Designing an antibody Fv against a Duganella HPt domain

The target is an HPt domain-containing protein from an unclassified Duganella, and the sequence used may cover just one domain of it. The site consists of two largely helical stretches with their adjoining loop residues. All structures and outcomes below are computational predictions, untested by experiment.

Target sequence: MATPVDPAFHDRLQVLRDKYAASVPERMAAIRDALVLCQGSLIPSHIEQLHHALHSVAGSAGSFGLAPLGDEARRIEQMVRGVLEAGAPWFGIEAAIHTLLQWADKDFGAGKIAAHD

Starting Fv: VH: EVQLQESGPSLVKPSQTLSLTCSVTGDSITRGYWSWIRKFPGNKLEYMGYISYSGSTNYHPSLKSRISITRDTSKNQYYLQLNSVTTEDTATYYCARYPFAYWGQGTSVTVSS VL: DIVLTQSPATLSVTPGDSVSLSCRASQSVLSSLHWYQQKSHESPRLLIKYASTLESGIPSRFSGSGSGTDFTLSINSVETEDFGMYFCQQIFTEPFTFGGGTKLEIK

Predicted structure:
């Protein structure tokens, strides 16, 4: 079943998607900065900052056409939550974040991050 | 499921050291962050500090000169010591695990001569 | 230290009323704010974590909203078991300070 498409709605949505994509470097920097805090001292407040930065991407990226970015942020966010709530080991989280940061850096601004799955 | 239980004296004299034990079952204190929190008469809650999975501690700045949190991993217990108590330290003391879904039942401590 | 100011100090209501409790932080705590209920002779009970996420086992009449410095706990259709003390706590940075509490009591 097809519904009528409002051209103005599509234009507004694309503007929002472009603005989000342009914000990805800032969002990755927040994740990287929080990881640096954790590397300096693995205390709850530093881990919470990392959790917040990951949660922000996990909760928004899919809505703006960047589902793979959002999904990976969600996966890492769940690992970080395990450290905070269950005392799960920190092991593997730094490597996962470095991989995410490298991937986002290579794909930034070229529309490559917007690709689904 | 994680369970925490406070124990220790209910009455302590001024200038003495308050010593409390938190006994933990259902998880190891070598994982996570383990806290002491107290509630004063009049329903004010105060976060006192924690001991981490590795034995590192973090204390509220106003208590730093008087507080010590230690542990015995072989007994799965952690401890509060609060030196030089005054009547202002009268409170119900709780142990709790970060991020505070799990609390002990609380133990009432009165500081009085 | 981050100061959390809760208002009102006391809220008198009839079962069935809907209410909102306020918590304001002296600086942004992002969404790192939890809400607790404490009834007489009981330990605090976590209701809402991270400003808006309902803790498992908590009735859906409880909800939380806000970010930054202004936070609200809402109770839709207060039940008799809801009377007691309500506290907010920030977990943004150590020390993890609490608000002064709101007493919810029967009118």
């Amino acid at each position: 079943m097809a519904t009528p498409v409002d051209p103005a709605f599509h234009d507004r949505l694309q503007v929002l998607r472009d603005k989000y994509a342009a914000s990805v470097p800032e969002r990755m920097a927040a994740i990287r900065d929080a990881l640096v805090l954790c590397q300096g001292s693995l205390i709850p407040s530093h881990i919470e900052q990392l959790h917040h930065a990951l949660h922000s991407v996990a909760g928004s990226a899919g809505s703006f056409g960047l589902a793979p970015l959002g999904d990976e942020a969600r996966r890492i966010e769940q690992m970080v939550r395990g450290v905070l709530e269950a005392g799960a080991p920190w092991f593997g989280i730094e490597a996962a974040i470095h991989t995410l940061l490298q991937w986002a850096d290579k794909d930034f601004g070229a529309g490559k991050i917007a690709a689904h799955d | 499921e994680v369970q925490l239980q406070e124990s220790g004296p209910s009455l302590v004299k001024p200038s003495q050291t308050l010593s409390l034990t938190c006994s933990v079952t259902g998880d190891s204190i070598t994982r996570g962050y383990w806290s002491w929190i107290r509630k004063f008469p009049g329903n004010k809650l105060e976060y006192m500090g924690y001991i981490s999975y590795s034995g590192s501690t973090n204390y509220h700045p106003s208590l730093k000169s008087r507080i010590s949190i230690t542990r015995d991993t072989s007994k799965n217990q952690y401890y509060l010591q609060l030196n030089s108590v005054t009547t202002e330290d009268t409170a119900t003391y709780y142990c709790a695990r970060y991020p505070f879904a799990y609390w002990g039942q609380g133990t009432s401590v009165t500081v009085s001569s | 230290d981050i100061v959390l100011t809760q208002s009102p100090a006391t809220l008198s209501v009839t079962p069935g009323d809907s209410v909102s409790l306020s918590c304001r932080a002296s600086q942004s705590v992002l969404s790192s704010l939890h809400w607790y209920q404490q009834k007489s002779h009981e330990s605090p009970r976590l209701l809402i974590k991270y400003a808006s996420t309902l803790e498992s086992g908590i009735p859906s009449r409880f909800s939380g909203s806000g970010s930054g410095t202004d936070f609200t706990l809402s109770i839709n259709s207060v039940e008799t078991e809801d009377f007691g003390m309500y506290f907010c706590q920030q977990i943004f940075t150590e020390p993890f300070t609490f608000g002064g509490g709101t007493k919810l009591e029967i009118k």

Numbering runs sequentially along each chain. Antibody residues are labelled heavy or light, and all others belong to the target, whose site spans Leu42 to His52 and Arg81 to Ala88.

In the starting model, heavy Tyr33, Tyr50 and Tyr98 and light Phe96 gather around target Pro44. Heavy Tyr98 and light Tyr50 hydrogen-bond to target Glu48, while light Lys49 forms a salt bridge with target Glu85 and heavy Arg97 hydrogen-bonds to its backbone. Each variant is compared with the baseline, the best design up to that point.

Variant 1. Heavy Y98A ranks far worse than the starting design. In CDR-H3, the tyrosine lies against target Pro44, Glu48 and Leu84 and hydrogen-bonds to Glu48. With alanine, the model cannot place the antibody reliably. A methyl group presumably cannot replace a ring that spans both stretches of the site.

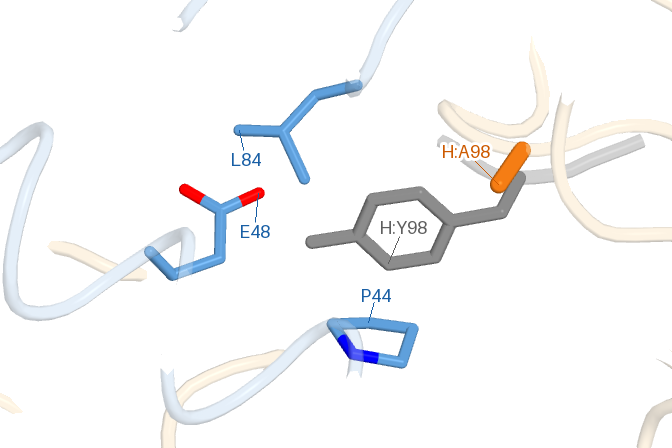
Heavy Y98A laid onto the earlier design's pose near target Pro44, Glu48 and Leu84, with the old side chain gray, the new one orange and target residues blue. Dashes in these pictures mark polar contacts in a single prediction; the text counts only contacts that most of the models share.

Variant 2. Heavy P99Y underperforms in silico. The CDR-H3 proline rests against target Glu85, whereas the tyrosine meets Glu48 and the antibody docks differently. The larger side chain may not fit the original arrangement.

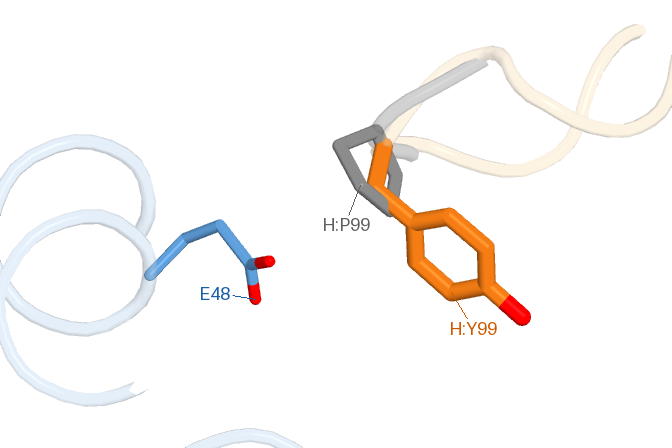
Heavy P99Y near target Glu48, with the old binder laid onto the new pose.

Variant 3. With heavy G32W, predicted binding is much weaker. This CDR-H1 glycine only grazes target Gly87, and the tryptophan variant has no dependable docking arrangement. A likely reading is that the indole crowds the target or distorts the antibody loop. Little contact need not mean spare room.

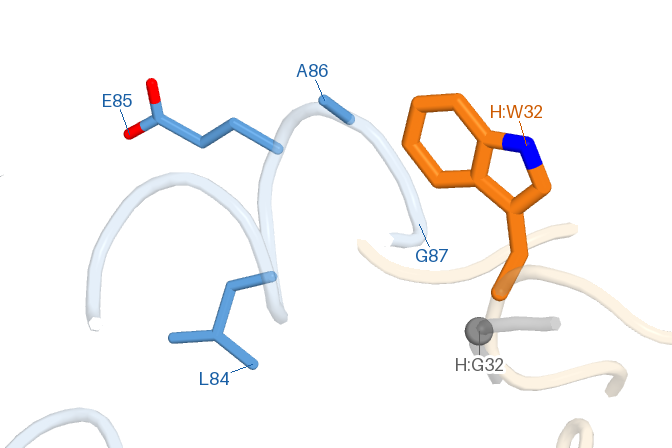
Heavy G32W beside target Leu84, Glu85, Ala86 and Gly87.

Variant 4. Light Y50R outperforms the starting design in silico and becomes the baseline. The CDR-L2 tyrosine touches and hydrogen-bonds to target Glu48. Arginine forms salt bridges with both Glu48 and Glu85 and leans on target His51. Light Ser32 and Ile91 also come against Glu48, the serine with a hydrogen bond. A long, positive side chain appears well matched to this acidic patch.

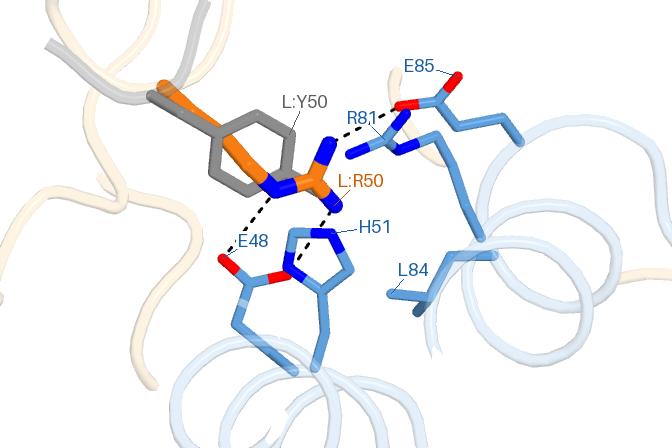
Light Y50R among target Glu48, His51, Arg81, Leu84 and Glu85.

Variant 5. Light F96Q ranks far below the new baseline. The CDR-L3 phenylalanine sits against target Pro44, and with glutamine the docking becomes uncertain. Aromatic faces pair well with proline rings, and a flexible polar amide is probably a poor substitute.

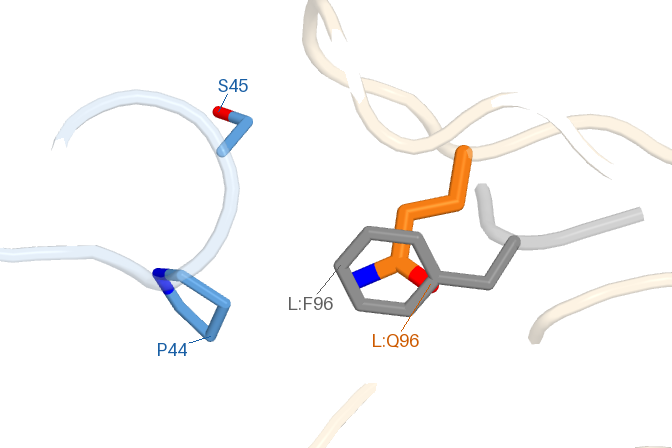
Light F96Q near target Pro44 and Ser45.

Variant 6. Light L30P leaves the ranking about where it was. Leucine and proline both touch target His52 from CDR-L1, which suggests that this contact does not depend on a particular shape. The baseline keeps leucine.

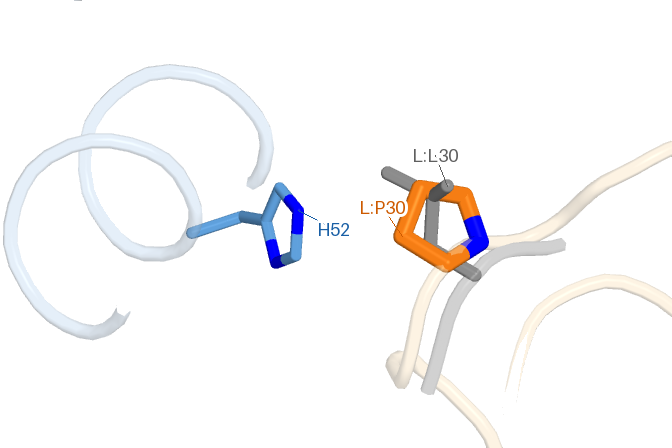
Light L30P beside target His52.

Variant 7. Predicted binding is far weaker with light E94A. The CDR-L3 glutamate nestles against target Ser45, hydrogen-bonding to its side chain and backbone, whereas alanine makes no lasting contact. Elsewhere, light Ser32 and Ile91 lose their packing on target Glu48 and light Arg50 leaves His51. New contacts from heavy Tyr98 to Glu48 and light Leu30 to target Gln49 do not compensate. Backbone NH groups at the start of a helix often lack partners, so the carboxylate may anchor the antibody there.

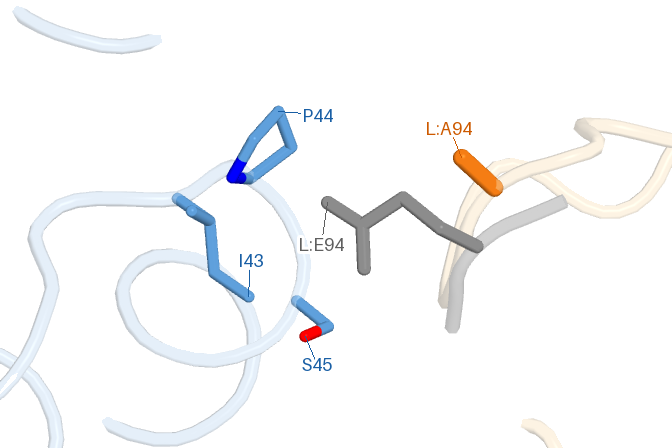
Light E94A near target Ile43, Pro44 and Ser45.

Variant 8. Light R50I underperforms by a wide margin in silico. It removes the arginine that links target Glu48 and Glu85 and touches His51, and no trustworthy complex emerges. Tyrosine and arginine can both donate hydrogen bonds to Glu48 and isoleucine cannot, so the position seems to need a polar group with reach.

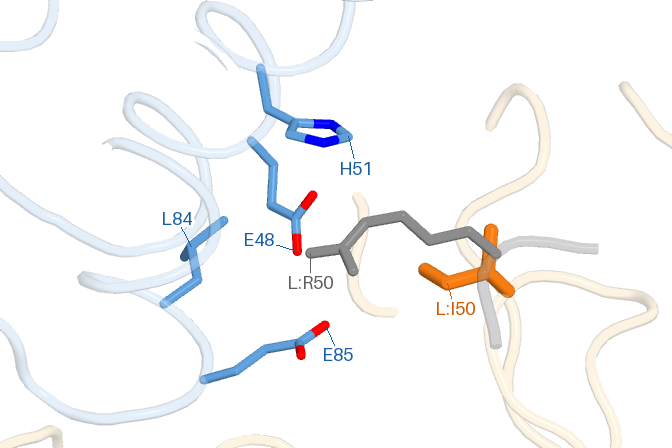
Light R50I facing target Glu48, His51, Leu84 and Glu85.

Variant 9. Heavy Y50M ranks lower. Methionine preserves this CDR-H2 position's contact with target Pro44, but heavy Tyr33 loses the contact it has with target Ile43 in the baseline. The rigid ring may both cover the proline better and support its neighbour.

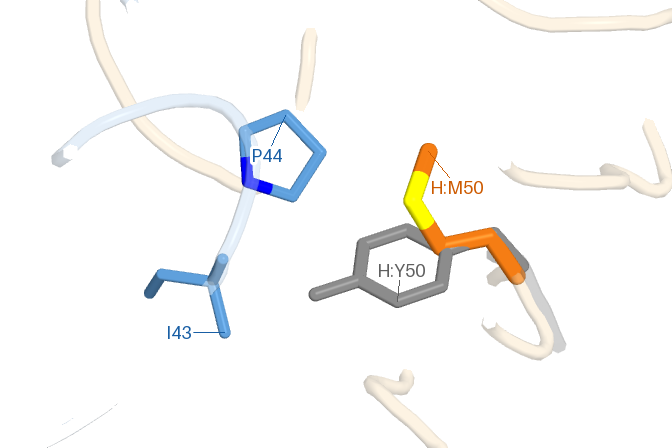
Heavy Y50M near target Ile43 and Pro44.

Variant 10. Heavy Y33K gives much weaker predicted binding. The CDR-H1 tyrosine hydrogen-bonds to the backbone of target Leu42 and covers Ile43 and Pro44. With lysine, the model settles on no reliable placement. A flexible, charged side chain probably suits this nonpolar surface poorly.

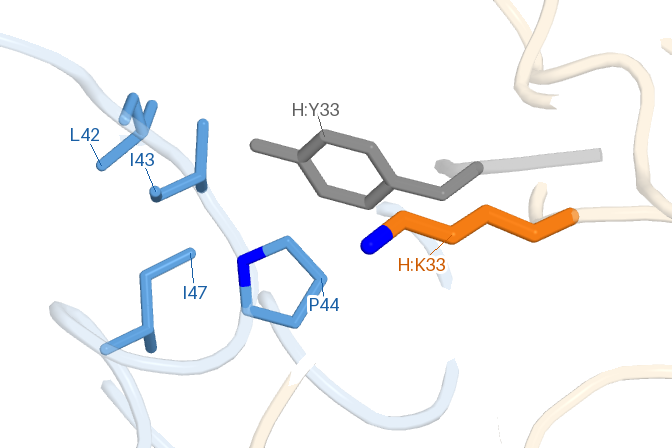
Heavy Y33K near target Leu42, Ile43, Pro44 and Ile47.

Variant 11. Heavy Y33W ranks higher and joins light Y50R in the baseline. Tryptophan gives up the hydrogen bond to target Leu42 and the contact with Ile43, but keeps Pro44 and reaches Ile47 and Val83. Taken with the lysine result, this suggests that broad hydrophobic coverage matters more here than the hydrogen bond.

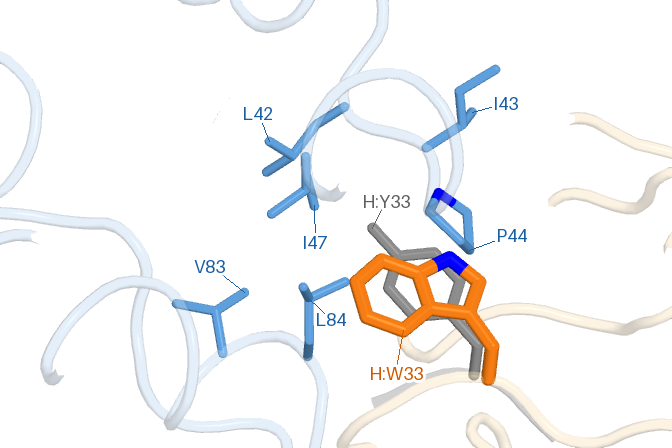
Heavy Y33W among target Leu42, Ile43, Pro44, Ile47, Val83 and Leu84.

Variant 12. Predicted binding is essentially unchanged by heavy P99V. Valine is close to proline in size and rests on target Glu85 in the same way, so the proline ring itself seems dispensable. The mutation is not kept.

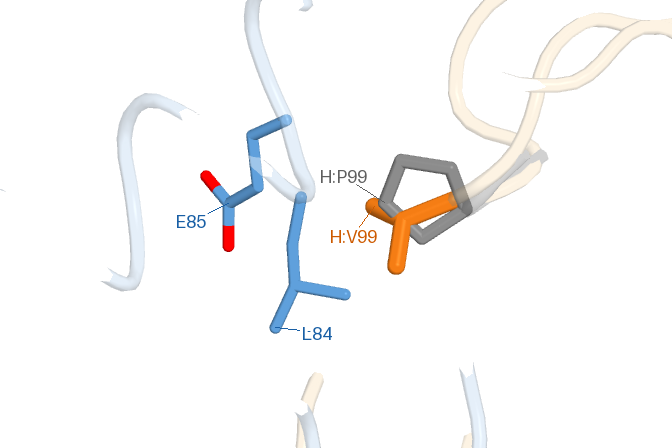
Heavy P99V beside target Leu84 and Glu85.

Variant 13. Light S32P ranks about level with the baseline and is not carried forward. This CDR-L1 position still touches target Glu48 but no longer hydrogen-bonds to it, and light Arg50 loses contact with His51. Meanwhile heavy Tyr98 regains a hydrogen bond to Glu48, and light Phe92 meets target Gln49. The gains and losses may roughly cancel.

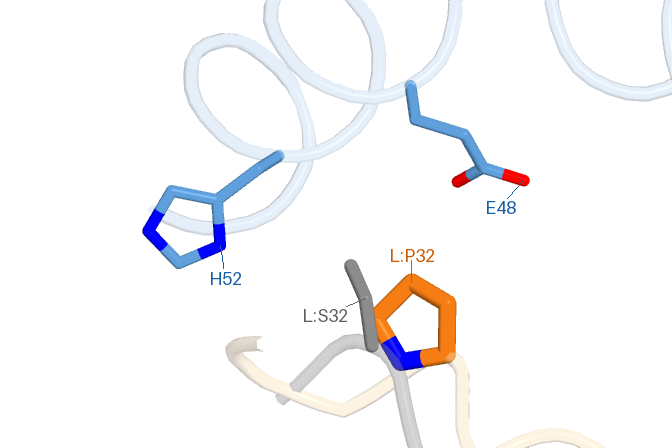
Light S32P near target Glu48 and His52.

Variant 14. Light L30T makes little difference in silico, and leucine stays. Threonine maintains the contact with target His52, as proline did, so this position appears to accept both polar and nonpolar side chains of modest size.

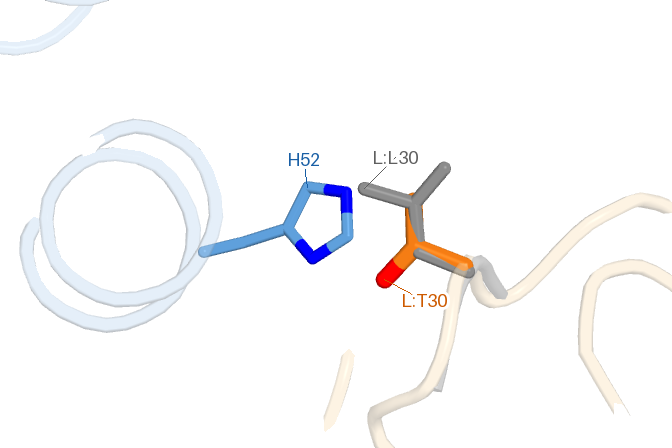
Light L30T beside target His52.

Variant 15. Heavy P99G ranks better and enters the baseline. Glycine gives up the contact with target Glu85 and only brushes Leu84. Neighbouring heavy Tyr98 now lies against target Glu48 and hydrogen-bonds to it, while light Ser32 loses both interactions with that residue. The benefit seems indirect: with tyrosine worse and valine neutral, removing the side chain may give CDR-H3 the room or flexibility to seat heavy Tyr98.

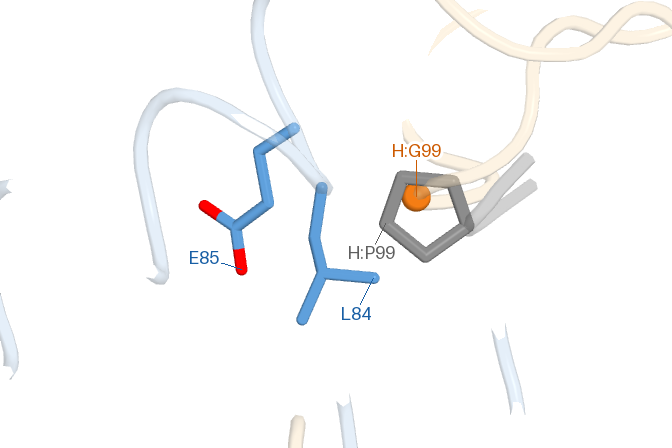
Heavy P99G near target Leu84 and Glu85.

The best design overall carries light Y50R, heavy Y33W and heavy P99G. It ranks far higher than the starting design, and its interface is predicted with confidence.

Final Fv: VH: EVQLQESGPSLVKPSQTLSLTCSVTGDSITRGWWSWIRKFPGNKLEYMGYISYSGSTNYHPSLKSRISITRDTSKNQYYLQLNSVTTEDTATYYCARYGFAYWGQGTSVTVSS VL: DIVLTQSPATLSVTPGDSVSLSCRASQSVLSSLHWYQQKSHESPRLLIKRASTLESGIPSRFSGSGSGTDFTLSINSVETEDFGMYFCQQIFTEPFTFGGGTKLEIK

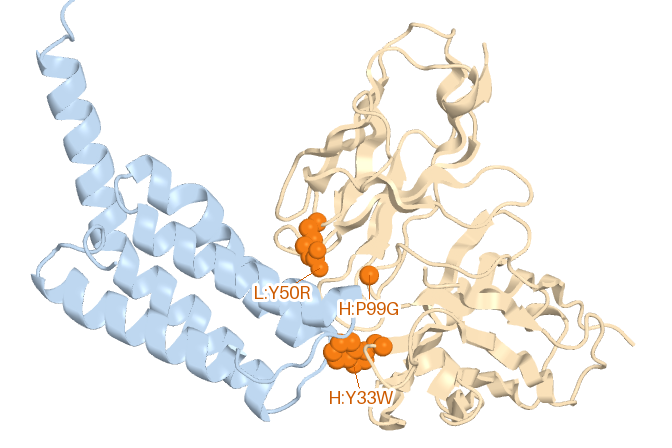
The final complex, with the target pale blue, the binder pale orange and side chains that differ from the start as orange spheres.

The predictions favor aromatic side chains around target Pro44: tyrosine at heavy 50 and 98, phenylalanine at light 96, and tryptophan at heavy 33, which extends to target Ile47 and Val83. They favor glutamate at light 94 for target Ser45, and arginine at light 50 for target Glu48 and Glu85, even though it lies near the like charge of target Arg81. Light Lys49 and heavy Arg97 also engage Glu85, and heavy Arg31 reaches target Ala86 and Gly87, but these positions were not varied.

Glycine is the preferred residue among those tried at heavy 32 and 99, while light 30 and 32 tolerate the substitutions tested. The changes to avoid, by these predictions, are large rings at heavy 32 or 99, non-aromatic replacements around target Pro44, and nonpolar side chains at light 50 or 94.